Student: The site centres on the face of a helix bearing a tryptophan, beside two strands, in protein-L-isoaspartate O-methyltransferase from Micromonospora. The target sequence is: MAGSALDTLPADDASARLVDQLLADQWITSPAVRAAFRGVPRHLFAADGISLDVAYTNDVIITRRGPDGRATSSISAPWLQAYMLEQAGLRPGARVLEVGSGGYNAALIADIFGPGGTVTTVDIDAAVIDRARTTLDRAGYRQVTSRMVYAVMRRR

The starting design, a 93-residue minibinder, is: EERPLPKAISLDFHLDPEDGGRYAAAPYVDEETNLLKLKVVRIPNARELLQPERLEVEGEIELSLPIDDPDELIVFVRGPQDISPEQFRRELA

Backbone model:
């Protein structure tokens, strides 16, 4: 389905209702964080074809599952993302590195910074990074850098 | 040897899908390799997520990600999937 003005009206309403909830519960307290949640299209970062009601629920979205049904990738709940963004002390021009986000939180941070800040998002899962790059470009956040990294874990 | 980052927002994540444990990361830069590393700790509750240096380290993850200039770098690690907002607030108090 092509993105027409008619196709985006329900998403704008769903976004507004979520943001009103986050404000009422005091998870969002600053204008910049409010504007980021209003501007970044959360539904595009979830699964293709996700319903807007699910995408804009104040809860986690599972975006990948392994063969045993366990979640292997997710988008954090909006209340938690709001908390983290408010606590981070983000200022224009700051440099942010994000581990394992799938792109949505990186877009929120980039929106808060405007054109002067830098955000890099990394993941060990190539499929996650590939989708994040595509979605960030579609959503207008080409300035976010995405990288696949390798990880070595050493137990004590 | 390690360069603690000035700001890290570090919440739990799953490192092993067959292990139901909750883990958190405390990111730092290894001064000898300039690679980003995560000290991995097992988290019994959300309060300890904010003070990961007090937890017993279970291991380390080394990422293939050189960090040339760690000053003013803010690091986000993905948050927990299974805690309610009410529980999170209680445990932060």
């Amino acid at each position: 389905m092509a993105g027409s003005a008619l196709d985006t009206l329900p998403a704008d309403d769903a976004s507004a209702r979520l943001v009103d909830q986050l404000l009422a519960d005091q998870w969002i307290t600053s204008p910049a964080v409010r504007a980021a949640f209003r501007g970044v299209p959360r539904h595009l970062f979830a699964a293709d074809g996700i319903s807007l009601d699910v995408a804009y629920t104040n809860d986690v979205i599972i975006t990948r599952r392994g063969p045993d049904g366990r979640a292997t990738s997710s988008i954090s709940a909006p209340w938690l993302q709001a908390y983290m963004l408010e606590q981070a002390g983000l200022r224009p021009g700051a440099r942010v590195l994000e581990v394992g986000s799938g792109g949505y939180n990186a877009a929120l941070i980039a929106d808060i910074f405007g054109p002067g800040g830098t955000v890099t998002t990394v993941d060990i899962d190539a499929a996650v990074i590939d989708r994040a790059r595509t979605t960030l470009d579609r959503a207008g956040y080409r300035q976010v850098t995405s990288r696949m990294v390798y990880a070595v874990m050493r137990r004590r | 040897e390690e360069r603690p980052l000035p700001k890290a927002i570090s919440l739990d994540f799953h490192l092993d899908p067959e292990d139901g444990g909750r883990y958190a990361a405390a990111p730092y830069v290894d001064e000898e390799t300039n690679l980003l590393k995560l000290k991995v700790v097992r988290i019994p509750n959300a309060r300890e997520l904010l003070q990961p240096e007090r937890l017993e380290v279970e291991g380390e993850i080394e990422l293939s990600l050189p960090i040339d200039d760690p000053d003013e770098l803010i690091v986000f690690v993905r948050g927990p999937q299974d805690i309610s907002p009410e529980q999170f607030r209680r445990e932060l108090a």

Tutor: Every structure and binding outcome here is a computed prediction, not a measurement. Each variant is compared with the reference, the best design so far.

Student: Does changing binder Ile9 to Leu, Pro17 to Leu and Phe88 to Met impair binding?

Tutor: Yes, predicted binding is impaired, and the complex becomes uncertain. In the reference, Ile9 touches target Met84, Pro17's backbone hydrogen-bonds to target Arg70, and Phe88 nestles among target Trp27, Trp79, Leu80 and Tyr83. Flexible methionine may suit that aromatic patch less well, but any of the three changes could be responsible.

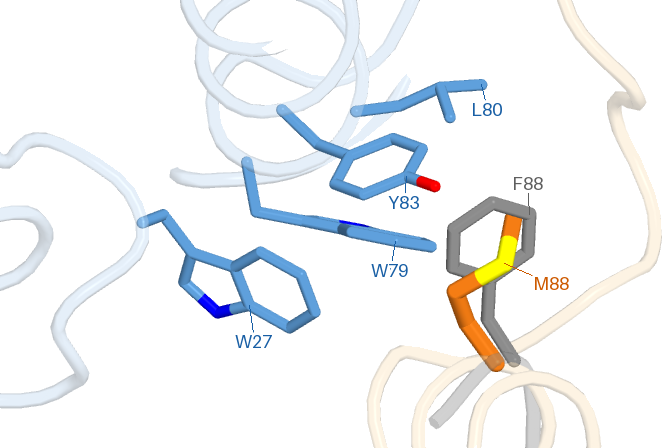
Binder Phe88 to Met beside target Trp27, Trp79, Leu80 and Tyr83, with the old side chain gray, the new one orange and target residues blue. Each close-up shows one of several predicted models, with close polar atoms joined by dashes; the discussion ignores those that don't recur across predictions.

Student: Does binder Ala26 to Asn bind more tightly or more loosely?

Tutor: More loosely, by prediction, with no reliable placement. Ala26 sits in the third strand without lasting target contact, so the contacts don't explain this.

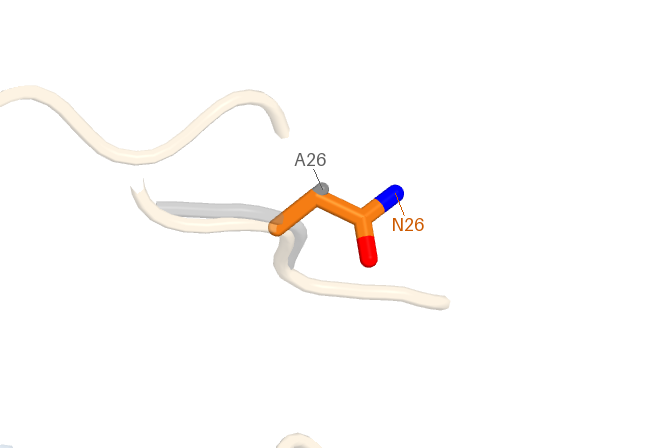
Binder Ala26 to Asn, with no target residue close enough to draw.

Student: Does binder Phe76 to Tyr compromise binding?

Tutor: No, it's a predicted improvement and becomes the reference. Phe76, in the sixth strand, lies against target Met84, Leu85, Ala88, Val96 and Ile109. Tyrosine keeps Met84, Ile109 and the backbone bonds to target Leu97 and Val99, but trades the others for Glu98 and Asn105, polar neighbours that may accommodate its hydroxyl. Binder Arg78 also gains contact with target Glu98 and Gly100.

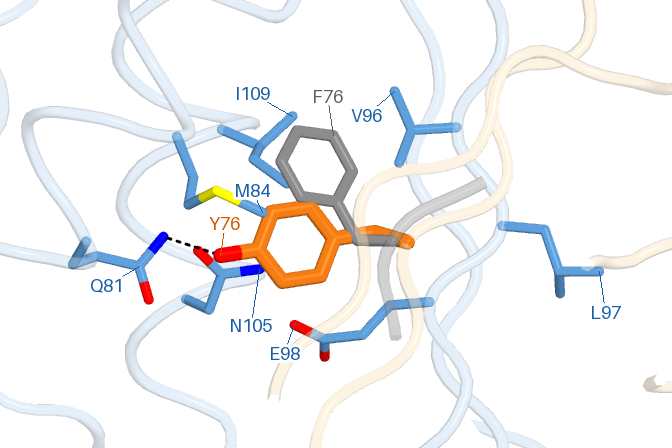
Binder Phe76 to Tyr among target residues including Met84, Val96, Glu98, Asn105 and Ile109.

Student: Is the variant with binder Asp71 to Ser, Arg78 to Glu and Phe88 to Trp an improvement?

Tutor: No, it's a large predicted step backward, with no dependable structure. In the reference, Asp71's backbone bonds to target Arg95, Phe88 occupies the aromatic patch, and Arg78 bonds to the backbone of target Ser74, Val99 and Gly100 while lying against Glu98 and Asn105. Glutamate might be repelled by Glu98, and tryptophan might crowd the patch, but neither is tested alone.

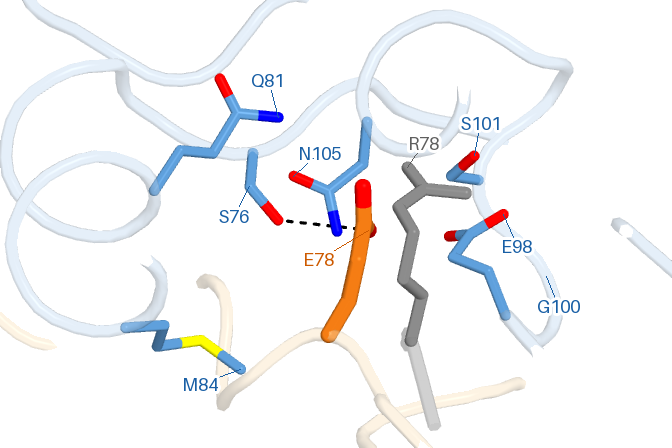
Binder Arg78 to Glu near target residues including Glu98, Gly100 and Asn105.

Student: Does binder Leu63 to Met impair binding?

Tutor: Yes, modelled binding is badly impaired. Leu63, in the fifth strand, rests against target Val99 and Ala151. Methionine meets target Leu97 instead, the binder shifts, and binder Ile9 and Leu11 lose target Ala88 and Met84, respectively. Leucine's branched shape may help seat the binder.

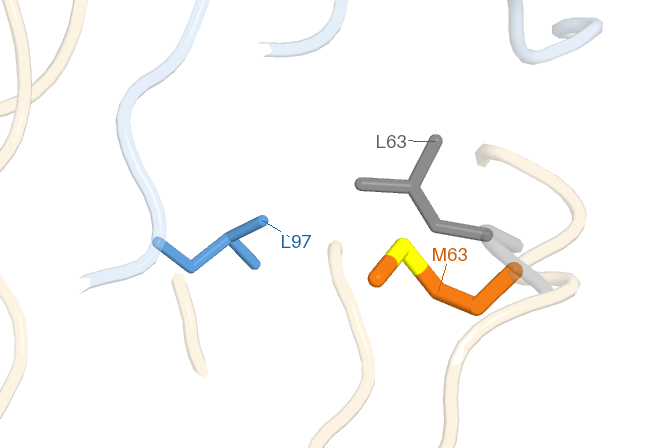
Binder Leu63 to Met near target Leu97, with the old binder laid onto the new pose.

Student: Is binding tighter or looser with binder Gly59 to Trp?

Tutor: Tighter, as computed, so this change is carried forward. Gly59, also in the fifth strand, only grazes target Arg154, Arg155 and Arg156. Tryptophan lies against target Met153 and Arg155, and binder Glu60 gains target Arg156, though binder Ile9 and Arg78 lose some contact. A broad ring suits methionine and arginine side chains, probably covering surface that glycine leaves bare.

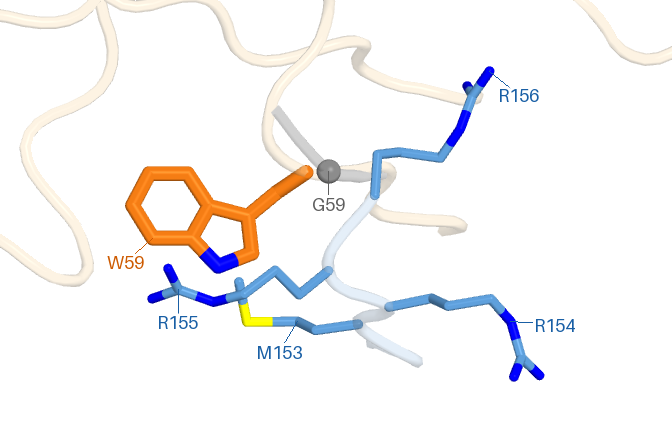
Binder Gly59 to Trp beside target Met153, Arg154, Arg155 and Arg156.

Student: On this new reference, does binder Ala26 to Asn compromise binding?

Tutor: Yes, severely, according to the prediction. Neither residue has lasting target contact, yet binder Glu60, Leu65 and Asp69 lose their packing against target Arg156, Val122 and Arg95, respectively. Given both results here, a larger polar side chain may disturb the binder's own fold.

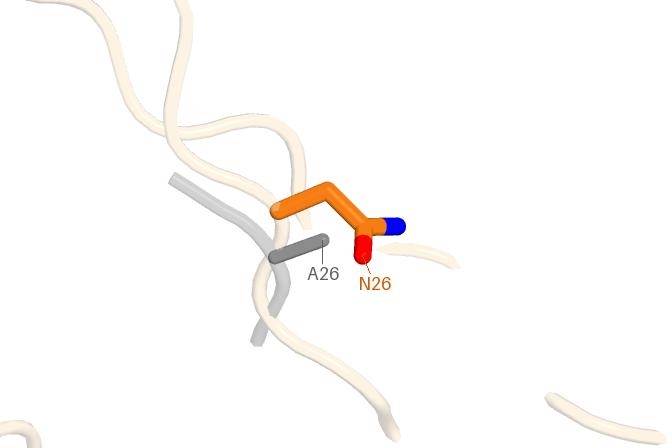
Binder Ala26 to Asn, with no target residue within drawing range.

Student: Is binder Leu63 to Gly an improvement?

Tutor: No, it's predicted to be much worse, and the binder has no clear placement. Glycine removes the side chain that meets target Val99 and Ala151, and may loosen the strand. Together with the methionine result, this suggests that both hydrophobic bulk and shape matter.

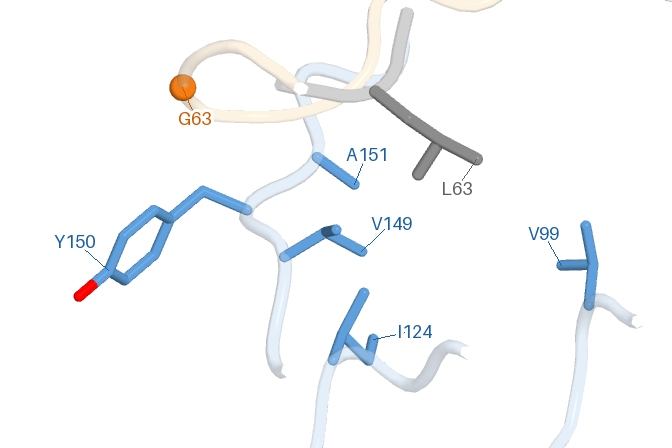
Binder Leu63 to Gly near target residues including Val99 and Ala151, with the variant laid onto the earlier design's pose.

Student: Does binder Pro6 to Ala impair binding?

Tutor: No, predicted binding is left intact, and the reference stays. Neither residue at this loop position holds onto the target. Elsewhere, binder Arg78 regains target Asn105 while binder Pro17 loses target Arg70.

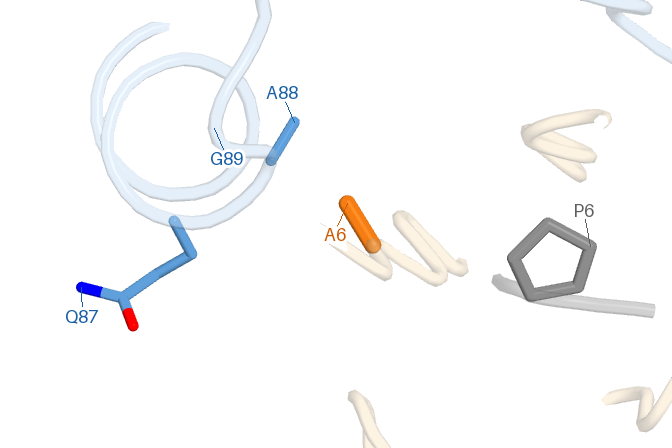
Binder Pro6 to Ala near target Gln87, Ala88 and Gly89, with the old binder laid onto the new pose.

Student: Does binder Lys7 to Gln bind more tightly or more loosely?

Tutor: Neither; it's expected to bind about as well and isn't kept. This first-strand lysine bonds to target Gln87's backbone in the starting design, but has no persistent contact in the current reference. Nor does glutamine, so the charge seems dispensable here.

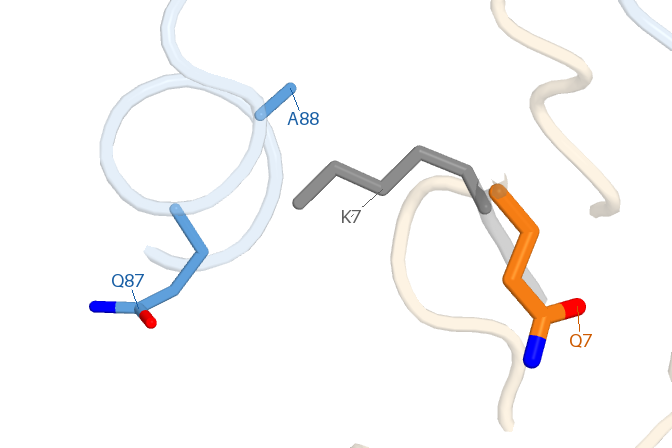
Binder Lys7 to Gln near target Gln87 and Ala88.

Student: Does binder Leu92 to Tyr compromise binding?

Tutor: Yes, modelled binding suffers. Leu92, in the binder's last helix, leans against target Tyr83. Tyrosine loses that contact, and binder Ile9, Pro17 and Leu65 lose contacts too. The larger, more polar ring may not fit where leucine does.

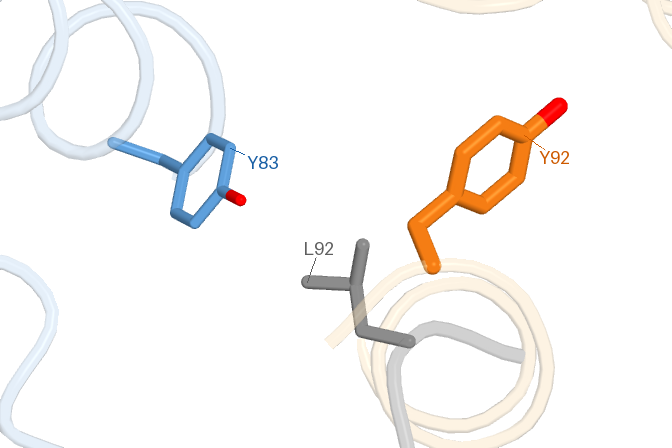
Binder Leu92 to Tyr beside target Tyr83.

Student: Are binder Pro6 to Ala, Ala25 to Ser and Tyr76 to Phe together an improvement?

Tutor: Yes, a predicted improvement, and all three are carried forward. Positions 6 and 25 have no lasting target contact before or after. The restored Phe76 gives up target Met84, Glu98 and Asn105, gains Val96, and keeps Leu85, Ala88, Ile109 and its backbone bonds. Binder Leu73 also gains target Val96. No single change earns the credit: Pro6 to Ala is neutral alone, Ala25 to Ser is never isolated, and tyrosine beats phenylalanine in the earlier setting. Either ring seems workable.

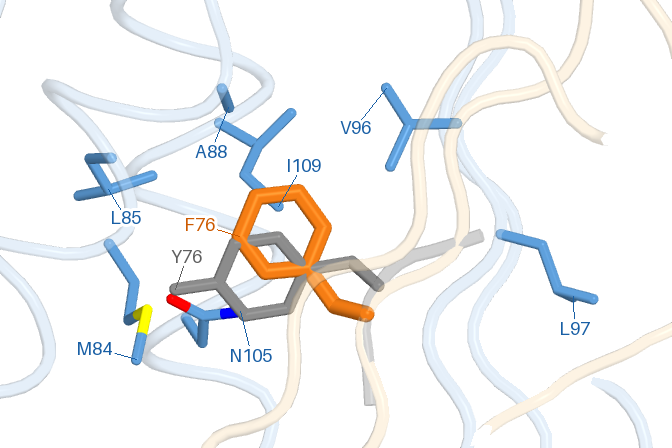
Binder Tyr76 to Phe among target residues including Leu85, Ala88, Val96 and Ile109.

Student: Does binder Ile83 to Met impair binding?

Tutor: No, computed binding is about the same, so isoleucine stays. This loop residue rests against target Trp79, which methionine only brushes, and binder Gln81 and Phe88 lose some contact. The position appears to tolerate looser hydrophobic packing.

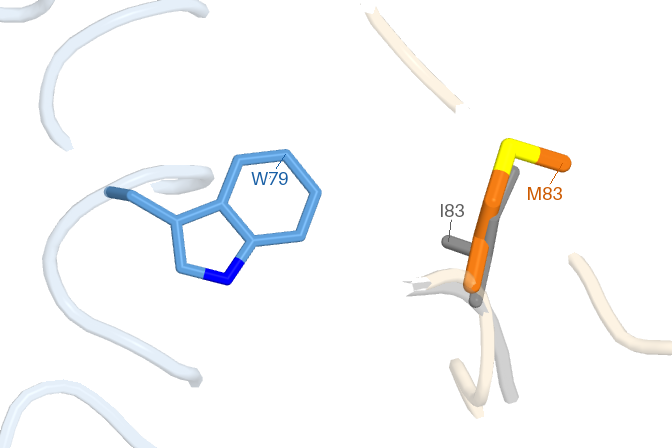
Binder Ile83 to Met beside target Trp79.

Student: Is binding tighter or looser with binder Leu36 to Val, Glu60 to Ser and Leu73 to Ile?

Tutor: Much looser, by prediction, with no trustworthy complex. In the reference, Leu36 skims target Leu97 and Val99, Glu60 pairs its backbone with target Arg154, and Leu73 lies along target Arg95, Val96 and Leu97. Serine could keep a backbone bond, while valine and isoleucine branch closer to the backbone than leucine and might upset packing. Their effects can't be separated.

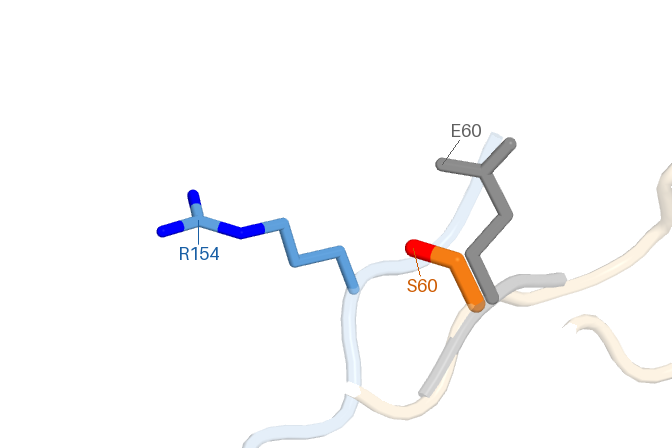
Binder Glu60 to Ser beside target Arg154.

Student: Does binder Leu15 to Arg compromise binding?

Tutor: No, it matches the reference in the prediction and isn't kept. This second-strand leucine touches target Met153 in the starting design, but now neither it nor arginine has lasting target contact, which may be why a charge is tolerated.

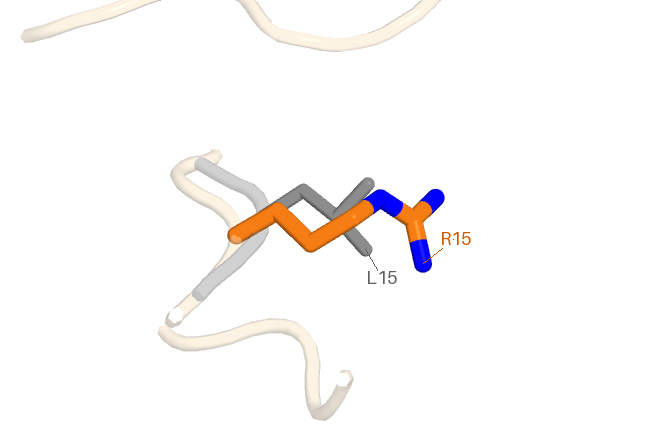
Binder Leu15 to Arg, with no target residue near enough to show.

Student: Is binder Ile67 to Gly an improvement?

Tutor: No, it's a large computed setback. Ile67, in a loop, only grazes target Leu97, and glycine makes no lasting contact. Despite gains for binder Trp59 and Phe76, binder Asp68 loses its backbone bond to target Arg95, and binder Lys7 loses target Gln87 and Ala88. Isoleucine may brace the loop, which glycine would leave more flexible.

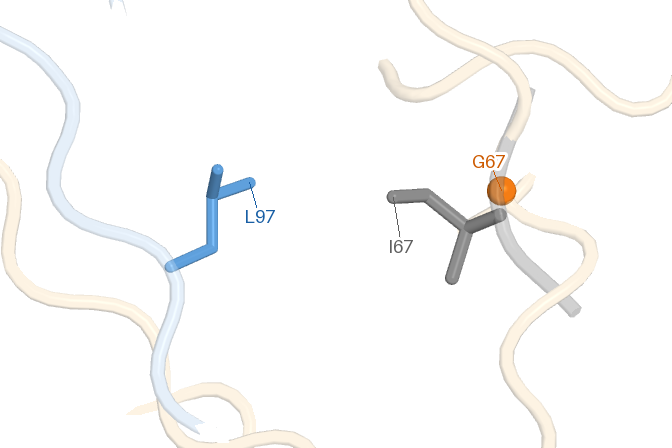
Binder Ile67 to Gly near target Leu97.

Student: Does changing binder Leu36 to Phe, Leu65 to Phe and Ile67 to Leu impair binding?

Tutor: Yes, predicted binding is heavily impaired, and the arrangement is unresolved. In the reference, Leu65 fits among target Leu97, Val122, Arg147 and Val149, with Leu36 and Ile67 also lightly touching Leu97. Two added rings could overfill this shared space, though no change is isolated.

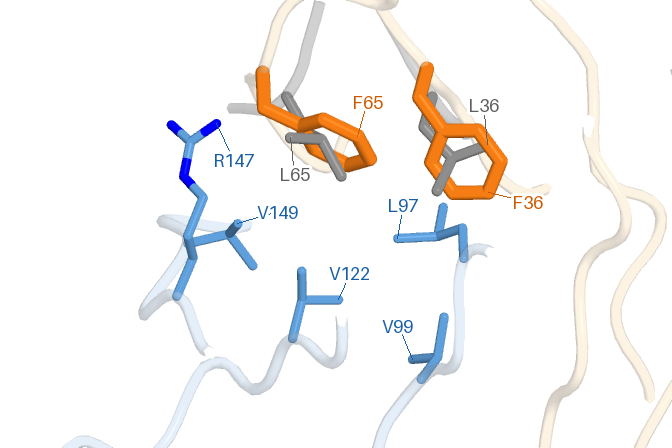
Binder Leu65 to Phe and Leu36 to Phe near target Leu97, Val99, Val122, Arg147 and Val149.

Student: Which design is best overall?

Tutor: The one carrying binder Pro6 to Ala, Ala25 to Ser and Gly59 to Trp, with position 76 back at phenylalanine. It's predicted to bind far better than the start, with a confidently modelled interface. Its sequence is: EERPLAKAISLDFHLDPEDGGRYASAPYVDEETNLLKLKVVRIPNARELLQPERLEVEWEIELSLPIDDPDELIVFVRGPQDISPEQFRRELA

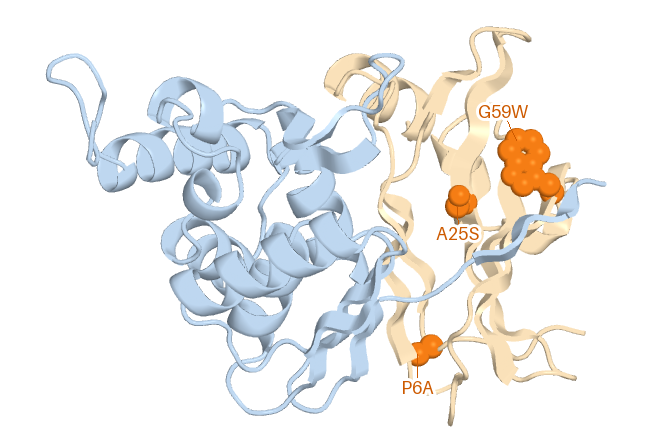
The final complex, with the target pale blue, the binder pale orange and side chains differing from the start as orange spheres.

Student: What does this target want from a binder?

Tutor: The predictions favor backbone pairing along two target strands: binder residues 58 to 64 with target Tyr150 to Arg156, and binder residues 74 to 78 with target Arg95 to Val99. On that framework, they favor tryptophan at binder position 59 against target Met153 and Arg155, leucine at 63 against target Val99 and Ala151, and phenylalanine or tyrosine at 76 near target Ile109. Binder Leu92 suits target Tyr83. Binder Leu65 and Leu73 by target Leu97, Arg78 by target Glu98, and Phe88 among the target's aromatic rings also carry the interface, though they are only changed in combinations.

Binder positions 6, 7, 15 and 83 tolerate the changes tried. The predictions argue against methionine or glycine at 63, tyrosine at 92, glycine at 67 and asparagine at 26. Those last two show that residues with little or no target contact can still matter.